The target is a DUF447 family protein.

Target sequence: MILEGIVTSQNQQGELNIAPMGPVVNPEMSQFVLRPFQTSRTFSNLKETRCGVLHVVDDVLLLAKAAIGQLDELPETFPAEKIDGKVLQSACRWYEFEIESIDETAARTVMQATVVHQGRIRDYFGLNRAKHAVLEAAILATRTHLIEQSELEAQYQALAEIVKKTAGPHEETAFCLLEEYISKAYAEIKS

Starting minibinder sequence: SEELKRLAQYLKAIDFTDPKVTIEDLETYARMAEEMVAKVRAKSPNVPVNHLHPDEEEENYQDLIFLARKAKEEIAFREAGGSHHQ

In silico complex, binder last:
């Protein structure tokens, strides 16, 4: 099963990276399969330090900002319990993991990870269609170089209807951020 | 994107360590991959890598980046005296 969340990782200098990721997880949340591209900072960090933190999040504004590279300020963090890393305060749950093996034979790598600690900050909000629509919009926002503008905007229009029906202010802010981002991205392509 | 897919599939099928693949071939493969990558980057140069739900087109793009690097690594290996033609 894929669980969309946020992974934090560090380089050997302790510089924090915050990136969305969808690892393969087991029902016990005891083992993860991470599949980072070799071009990612997550790959470089996990290869160097062999540890990281997976976050279960419902903060879709944080997720959207991380997806488009617009984290202007680092969010609040606290030290991980078992591994050398940082936990996002805005998360619901966190899982500290160690990398057991790395297969680098392809552009998309395969990392086997074992969970060594878990914690709970607060309950997950629950099912909300607008939060899921923001997740889909964030995924699409990273594909402006691969999808024609009219096609991506048509998909955004469908997601906007879901946001209109079920969003709170936080989800509306996240969706507007993503709309502005894709509009700017396509304008830059055409200019 | 169809051009991107065809190039990625073509280069993925090549064993760069095969002695029949020359240094000149590897240079050509690296250039082909890099030119396509540059075209894609020109559209959205600052887009972060997407790990939430990468599609086939993202994987093909990332494959070209990886294969250009692998071709260059093989050239460097052979030029340092590790050539498979020896």
């Amino acid at each position: 099963m894929i669980l969309e969340g946020i992974v934090t990782s560090q380089n050997q200098q302790g510089e924090l990276n915050i990136a969305p990721m969808g690892p393969v997880v087991n029902p016990e949340m005891s083992q993860f399969v991470l599949r980072p591209f070799q071009t990612s900072r997550t790959f470089s960090n996990l290869k160097e330090t062999r540890c990281g933190v997976l976050h279960v999040v419902d903060d879709v504004l944080l997720l959207a900002k991380a997806a488009i590279g617009q984290l202007d300020e680092l969010p609040e963090t606290f030290p991980a319990e078992k591994i050398d890393g940082k936990v996002l305060q805005s998360a619901c749950r966190w899982y500290e993991f160690e990398i057991e093996s790395i297969d680098e034979t392809a552009a998309r790598t395969v990392m086997q990870a074992t969970v060594v600690h878990q914690g709970r900050i607060r309950d997950y909000f629950g099912l909300n269609r607008a939060k899921h629509a923001v997740l889909e919009a964030a995924i699409l926002a990273t594909r402006t170089h691969l999808i024609e503008q009219s096609e991506l905007e048509a998909q955004y229009q469908a997601l906007a209807e879901i946001v209109k029906k079920t969003a709170g202010p936080h989800e509306e802010t996240a969706f507007c951020l993503l709309e502005e981002y894709i509009s700017k991205a396509y304008a830059e392509i055409k200019s | 994107s169809e051009e991107l897919k065809r190039l990625a599939q073509y280069l993925k099928a090549i064993d760069f360590t095969d002695p029949k693949v020359t240094i000149e071939d590897l240079e050509t493969y690296a250039r082909m991959a890099e030119e396509m990558v540059a075209k894609v980057r020109a559209k959205s140069p600052n887009v972060p890598v997407n790990h939430l739900h990468p599609d086939e087109e993202e994987e093909n793009y990332q494959d070209l980046i990886f294969l250009a690097r692998k071709a260059k690594e093989e050239i460097a290996f052979r030029e340092a005296g590790g050539s498979h033609h020896q």

Every structure here is a computed model of the complex, and every binding outcome is a prediction rather than a measurement.

## Round 1: E58Q

Is predicted binding preserved, improved, or reduced by the binder mutation E58Q? Preserved. In the binder's third helix, glutamate rests against target F37; glutamine does the same and also reaches target L146. The negative charge seems dispensable here. The starting design remains the parent, meaning the best design so far, on which the next round builds.

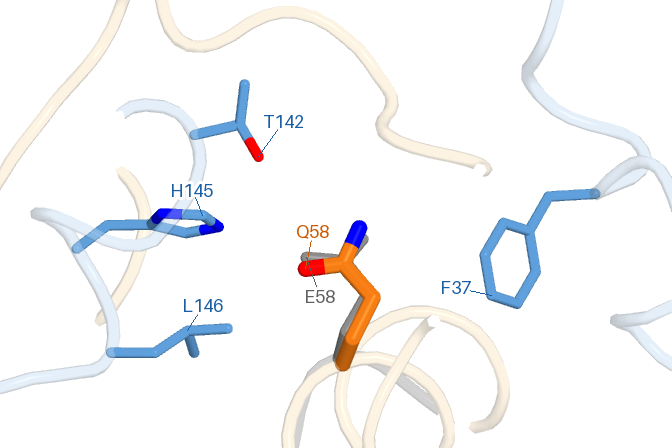
E58Q, with the old side chain in gray, the new one in orange, and target F37, T142, H145 and L146 in blue. These views use one predicted model apiece and draw its polar contacts as dashes; only those that persist from model to model count as bonds in the text.

## Round 2: K43Q and E57S

Is the K43Q and E57S variant an improvement over the parent? Yes, a predicted improvement. In the binder's second helix, Q43 keeps lysine's contacts with target H145 and I189 and adds hydrogen bonds to the target backbone at T144 and I147. In the third helix, S57 touches target L146 as glutamate did. The new bonds are a plausible explanation, though neither mutation is tested alone. Both carry forward.

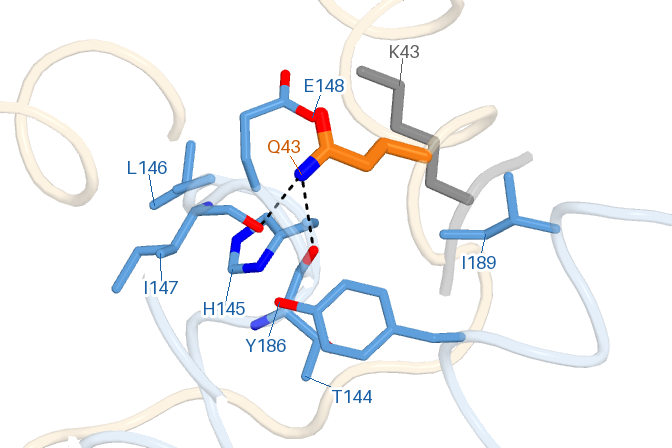
K43Q beside target T144, H145, I147 and I189.

## Round 3: V40N and Y61H

Does pairing V40N with Y61H improve binding, or is it a liability? It's a predicted liability. Binder V40 and Y61, on the second and third helices, both lean on target H145. Asparagine only grazes it, while H61 keeps the contact and adds target L146. Binder S44 also loses its hold on target T144 and H145, although binder R41 gains target I189. Looser packing around H145 may be the cost, and the parent stays.

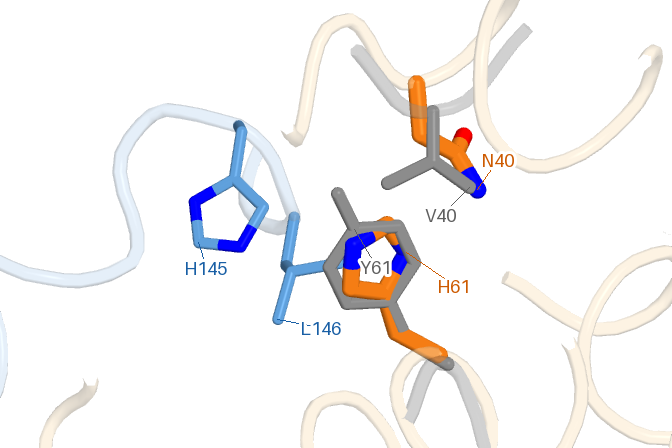
Y61H and V40N with target H145 and L146.

## Round 4: Q43R

Is Q43R a gain or a loss for binding? Seemingly neither; the prediction is a wash. Arginine forms a salt bridge with target E148 and keeps the hydrogen bond to the target's I147 backbone, but bonds to the backbone of H145 in place of T144. The trade appears to come out even, so the parent keeps Q43.

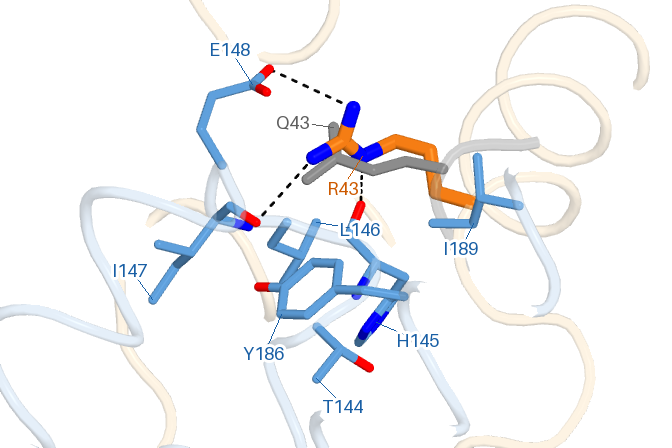
Q43R near target T144, H145, I147 and E148.

## Round 5: H51N

Does H51N leave binding preserved, improved, or reduced? Improved, in the model. Like histidine, asparagine in this binder loop nestles against target M21 and P36 and hydrogen-bonds to the backbone of target F37. It gives up packing against F37 and a backbone bond to target G22, but gains a hydrogen bond to target S40. A compact, neutral amide may suit this partly polar pocket better than a ring. N51 joins the parent.

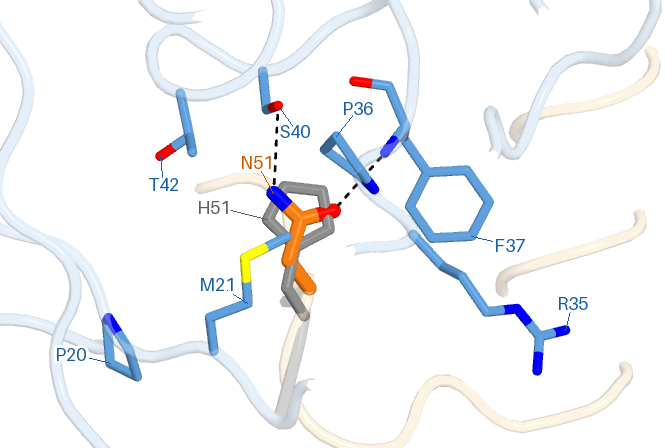
H51N among target M21, P36, F37 and S40.

## Round 6: N46M

Does N46M improve on the parent? No, it's a step backward for predicted binding. Asparagine at this loop position only brushes target Y181, whereas the methionine variant hydrogen-bonds to it through the binder backbone. The contacts don't explain the decline, and N46 stays.

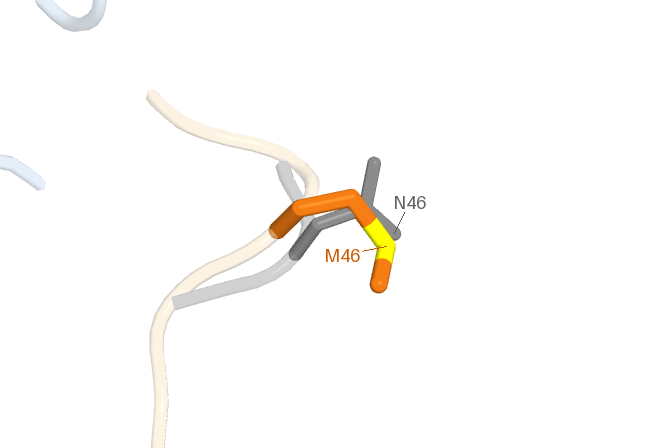
N46M, with no target residue close enough to be drawn.

## Round 7: S44E and E58I

Do S44E and E58I together help binding, or are they a liability? They're predicted to be a severe liability. In the binder loop, E44 still touches target H145 but loses serine's hydrogen bond and packing with target T144. Binder I58 retains contact with target F37 and L146, but cannot make the hydrogen bond that E58 now forms with H145. Binder H53 also slips off target I139. Glutamate may be too long for serine's niche, though the blame can't be divided. Both mutations are dropped.

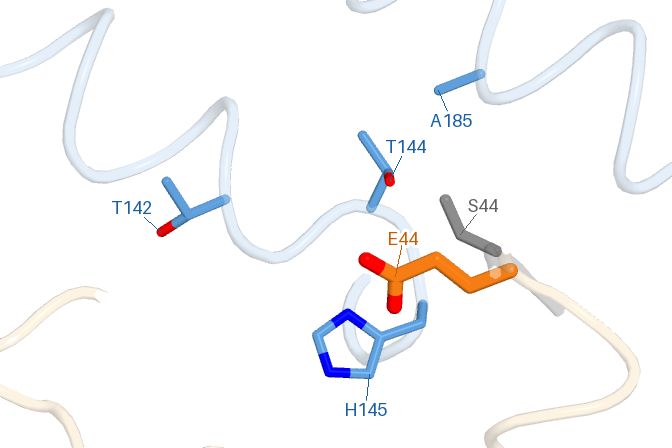
S44E beside target T142, T144, H145 and A185.

## Round 8: P54T

Would you call P54T a gain or a loss? Apparently neither, as computed binding hardly moves. The loop proline sits against target F37 and R108, while threonine merely skims R108. Binder N51 gains a backbone hydrogen bond to R108, as binder H53 loses one to target R143 and binder S57 leaves target L146. These shifts may offset each other. The parent keeps P54.

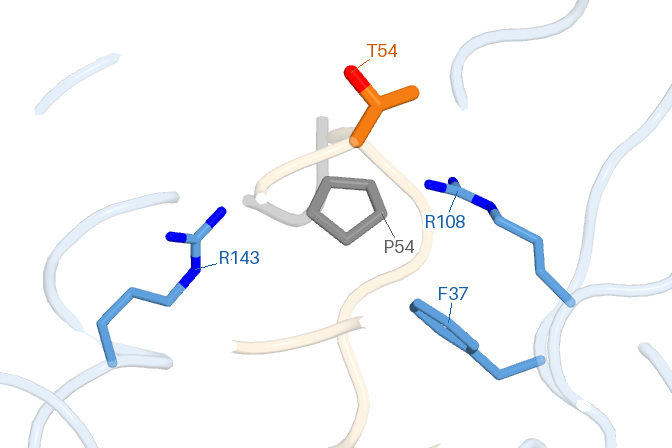
P54T with target F37, R108 and R143.

## Round 9: V40I and E58D

Is binding preserved, improved, or reduced after V40I and E58D? It's predicted to be preserved. Isoleucine takes over valine's contact with target H145. The shorter D58 keeps target F37 and exchanges its contacts with target H145 and L146 for a salt bridge to target R143. Binder S44 loses its hydrogen bond to target T144, which suggests that this loss alone does not account for round 7. Neither mutation is kept.

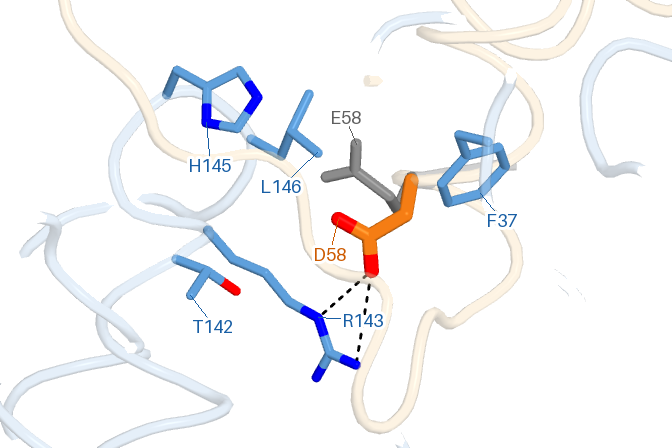
E58D near target F37, R143, H145 and L146.

## Round 10: Q43R and P45K

Is Q43R combined with P45K better than the parent? Yes, modeled binding improves. Binder R43 gives up glutamine's contacts with target T144, I147 and I189, but forms a salt bridge to E148 and hydrogen bonds to the target backbone at H145 and A187. In the loop, P45 had no lasting contact; K45 lies along target A185, Y186 and A187 and bonds backbone to backbone with A185. Binder S44 now bonds to A185 too.

Unlike proline, lysine has a backbone NH to donate and lets the chain turn more freely. Since Q43R alone was neutral, the gain probably needs P45K, by itself or in concert with arginine. Both enter the parent.

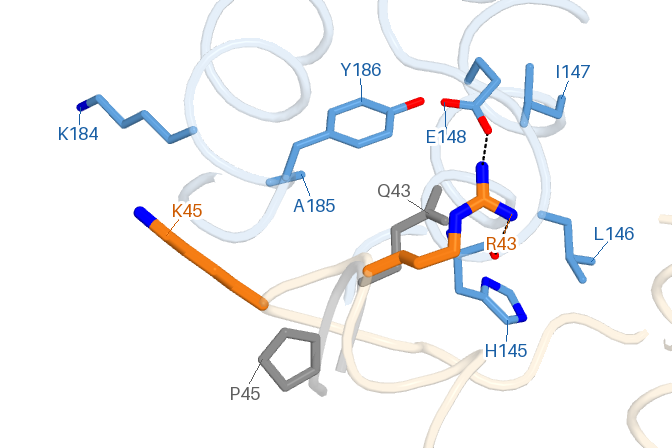
Q43R and P45K alongside target H145, E148, A185 and Y186.

## Round 11: R43K and D55S

Are R43K and D55S an asset or a liability? A liability, by prediction. Binder K43 keeps the positive charge and still touches target H145, but lacks arginine's hydrogen bonds and its bridge to target E148. In the loop, S55 loses aspartate's salt bridge to target R143 and scarcely reaches it. Binder S44 and K45 also let go of target A185. Either mutation could be responsible, and neither is retained.

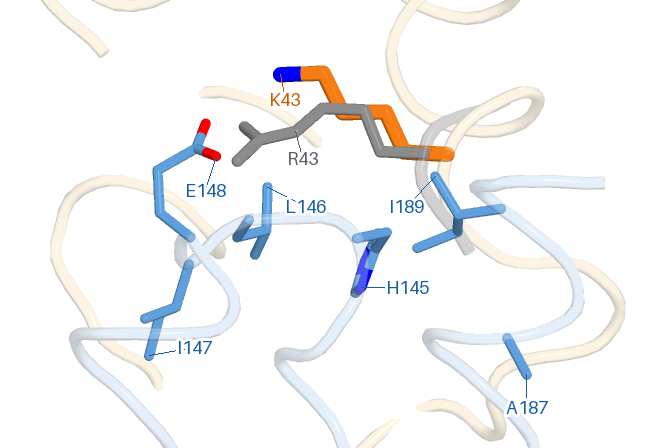
R43K near target H145, E148 and A187.

## Round 12: H53Y

Does H53Y look like a gain or a loss? The model points to a loss. In the parent's loop, H53 fits against target I2, E4 and I139 and hydrogen-bonds to E4. Tyrosine keeps only I139 and the backbone bond to target R143, perhaps because its longer ring puts the polar group in a less useful place. The binder's bonds to target A185 and A187 disappear as well. H53 stays.

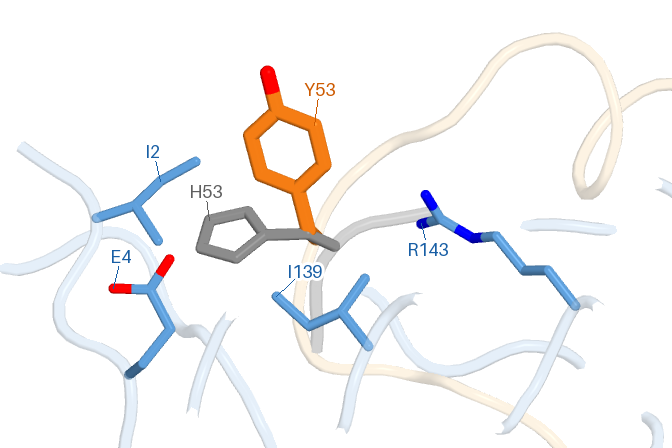
H53Y with target I2, E4, I139 and R143.

## Round 13: Y61N and Q62M

With Y61N and Q62M, is binding preserved, improved, or reduced? Sharply reduced, according to the prediction. In the parent's third helix, Y61 rests on target H145, while Q62 touches target F37 and hydrogen-bonds to target T39. The variant cannot be placed on the target with confidence, so its contacts are unknown. Removing an aromatic ring and a bonding amide together may undermine this face of the helix. The parent is unchanged.

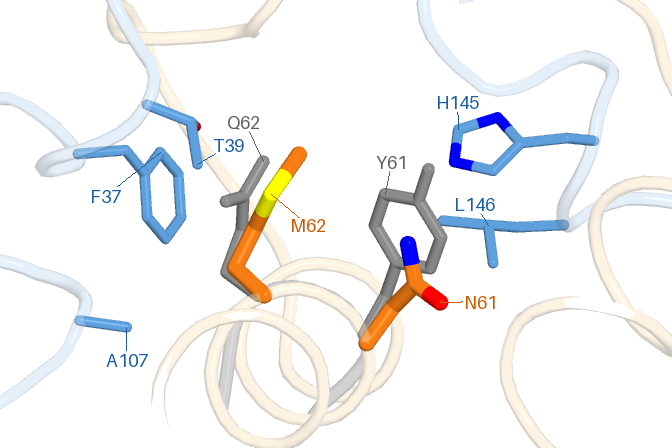
Q62M and Y61N with target F37, T39 and H145.

## Round 14: V49W and R69V

Do V49W and R69V make a better binder than the parent? No, they're predicted to be a big step backward. The loop's V49 tucks against target F37, T39 and S40, but the much larger tryptophan touches only T39. In the third helix, V69 loses arginine's hydrogen bond to target Q38. New contacts with target I147 and P20 appear, while the bonds to target A185 and A187 vanish. Excess bulk at 49 and lost reach at 69 could both contribute, and both mutations are discarded.

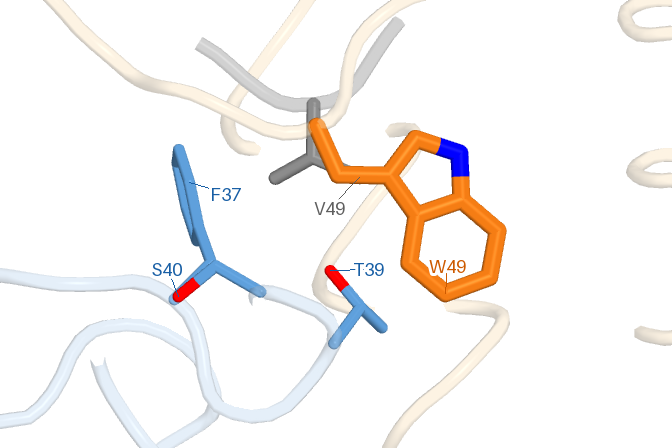
V49W beside target F37, T39 and S40.

## Round 15: P48L

Does P48L improve binding, or hurt it? Neither; its computed effect is neutral. Leucine extends the loop proline's contact with target T142 to target I68 and Y181, and binder E58 gains a hydrogen bond to target H145. The extra contact brings no clear benefit, so P48 remains.

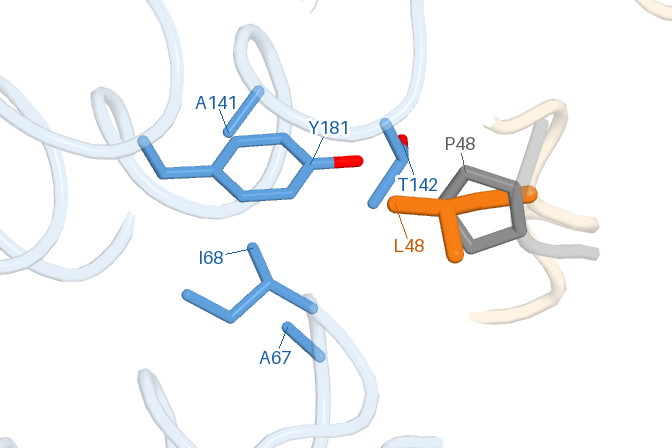
P48L near target I68, T142 and Y181.

## Round 16: V40I and N51D

Is V40I with N51D a gain or a loss? Seemingly a loss in predicted binding. Binder I40 keeps target H145 and adds L146, and D51 reproduces asparagine's contacts, yet the bonds to target A185 and A187 are lost. V40I was tolerated alongside E58D, so suspicion falls on N51D, without proof. Aspartate resembles asparagine in shape, but its charge may be costly in this pocket. Neither carries forward.

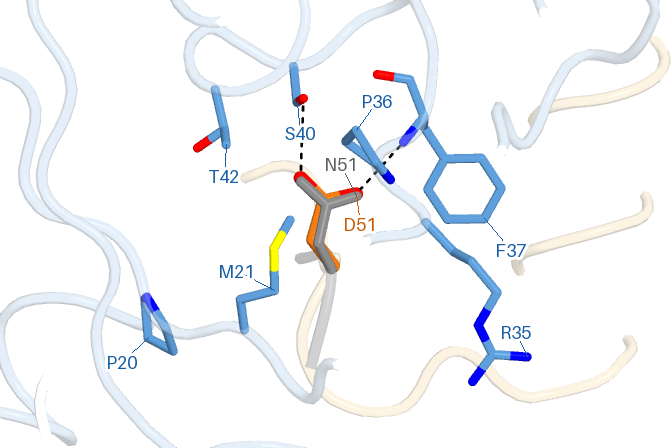
N51D among target M21, P36, F37 and S40.

## Round 17: F66L

Is F66L an improvement over the parent? No, the model shows a large setback. On the third helix, F66 spreads across target Q38, T105, A106 and A107; leucine no longer reaches T105. Farther away, the bonds to target A185 and A187 break, although contacts with target I68, T142 and H145 are gained. A broad, flat ring seems to cover this patch in a way a branched side chain cannot. F66 is retained.

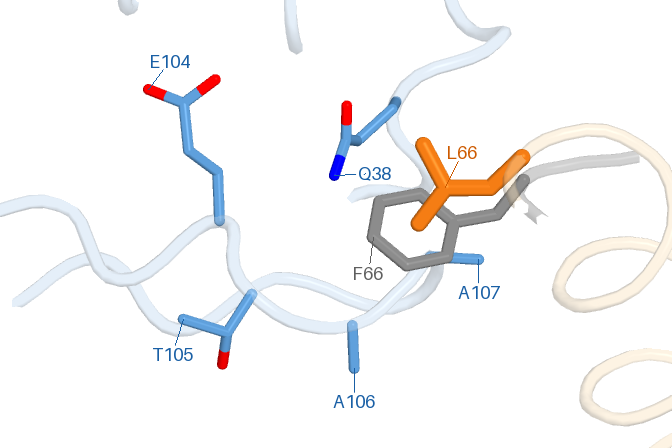
F66L against target Q38, T105, A106 and A107.

## Round 18: N51F

Would you expect a gain or a loss from N51F? The prediction is a loss. Phenylalanine touches only target F37, forfeiting asparagine's hydrogen bonds and its packing with target M21 and P36. Contacts also shift along the binder loop, with N46 gaining target A185 as S44 loses its bond there. This supports the idea that the pocket prefers something small and polar. N51 stays.

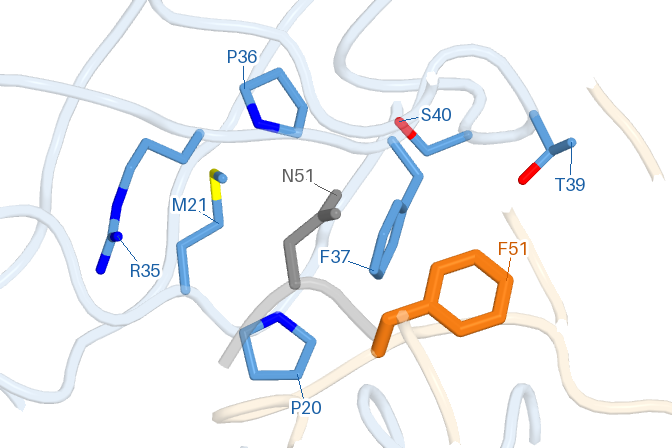
N51F with target M21, P36, F37 and S40.

## What the predictions favor

The best design is the one from round 10, carrying K43R, P45K, H51N and E57S relative to the start. It is predicted to bind far better than the starting design, and its interface is modeled with confidence.

Final sequence: SEELKRLAQYLKAIDFTDPKVTIEDLETYARMAEEMVAKVRARSKNVPVNNLHPDESEENYQDLIFLARKAKEEIAFREAGGSHHQ

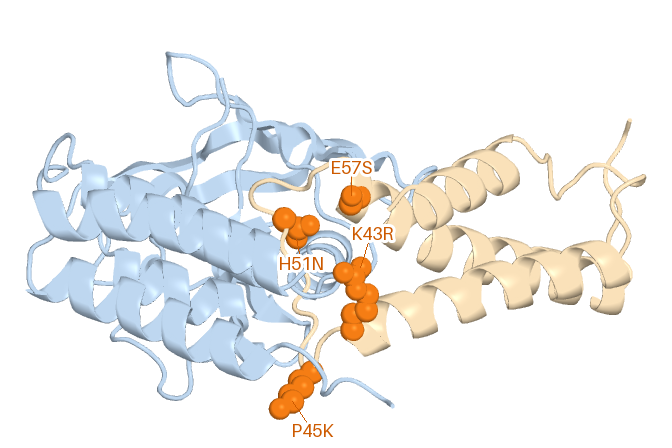
The final complex, with the target in pale blue, the binder in pale orange, and side chains that differ from the start as orange spheres.

In the binder's central loop, the predictions favor a small, neutral amide at 51, bonding to target F37 and S40, and histidine at 53, facing target E4. A compact hydrophobic residue at 49 and an acid at 55, opposite target R143, also look worth keeping, though each was changed only as part of a pair. Binder L52 and E59 make further contacts but remain untested.

Where the second helix meets that loop, the favored combination is arginine at 43, a small serine at 44 and lysine in place of proline at 45. This stretch reaches target E148 and the backbone at A185 and A187, and many poorer variants lose those backbone bonds even when mutated elsewhere.

On the third helix, the clearest preference is for an aromatic ring at 66. Paired mutations also suggest keeping aromatic Y61 and the hydrogen-bonding side chains of Q62 and R69. Binder positions 48, 54 and 58 each accept some change with little predicted effect.

The models argue against large rings at 49 or 51, tyrosine at 53, a smaller side chain at 66 and, more tentatively, acids at 44 or 51. Added contacts alone, as at 46 and 48, are no assurance of better predicted binding.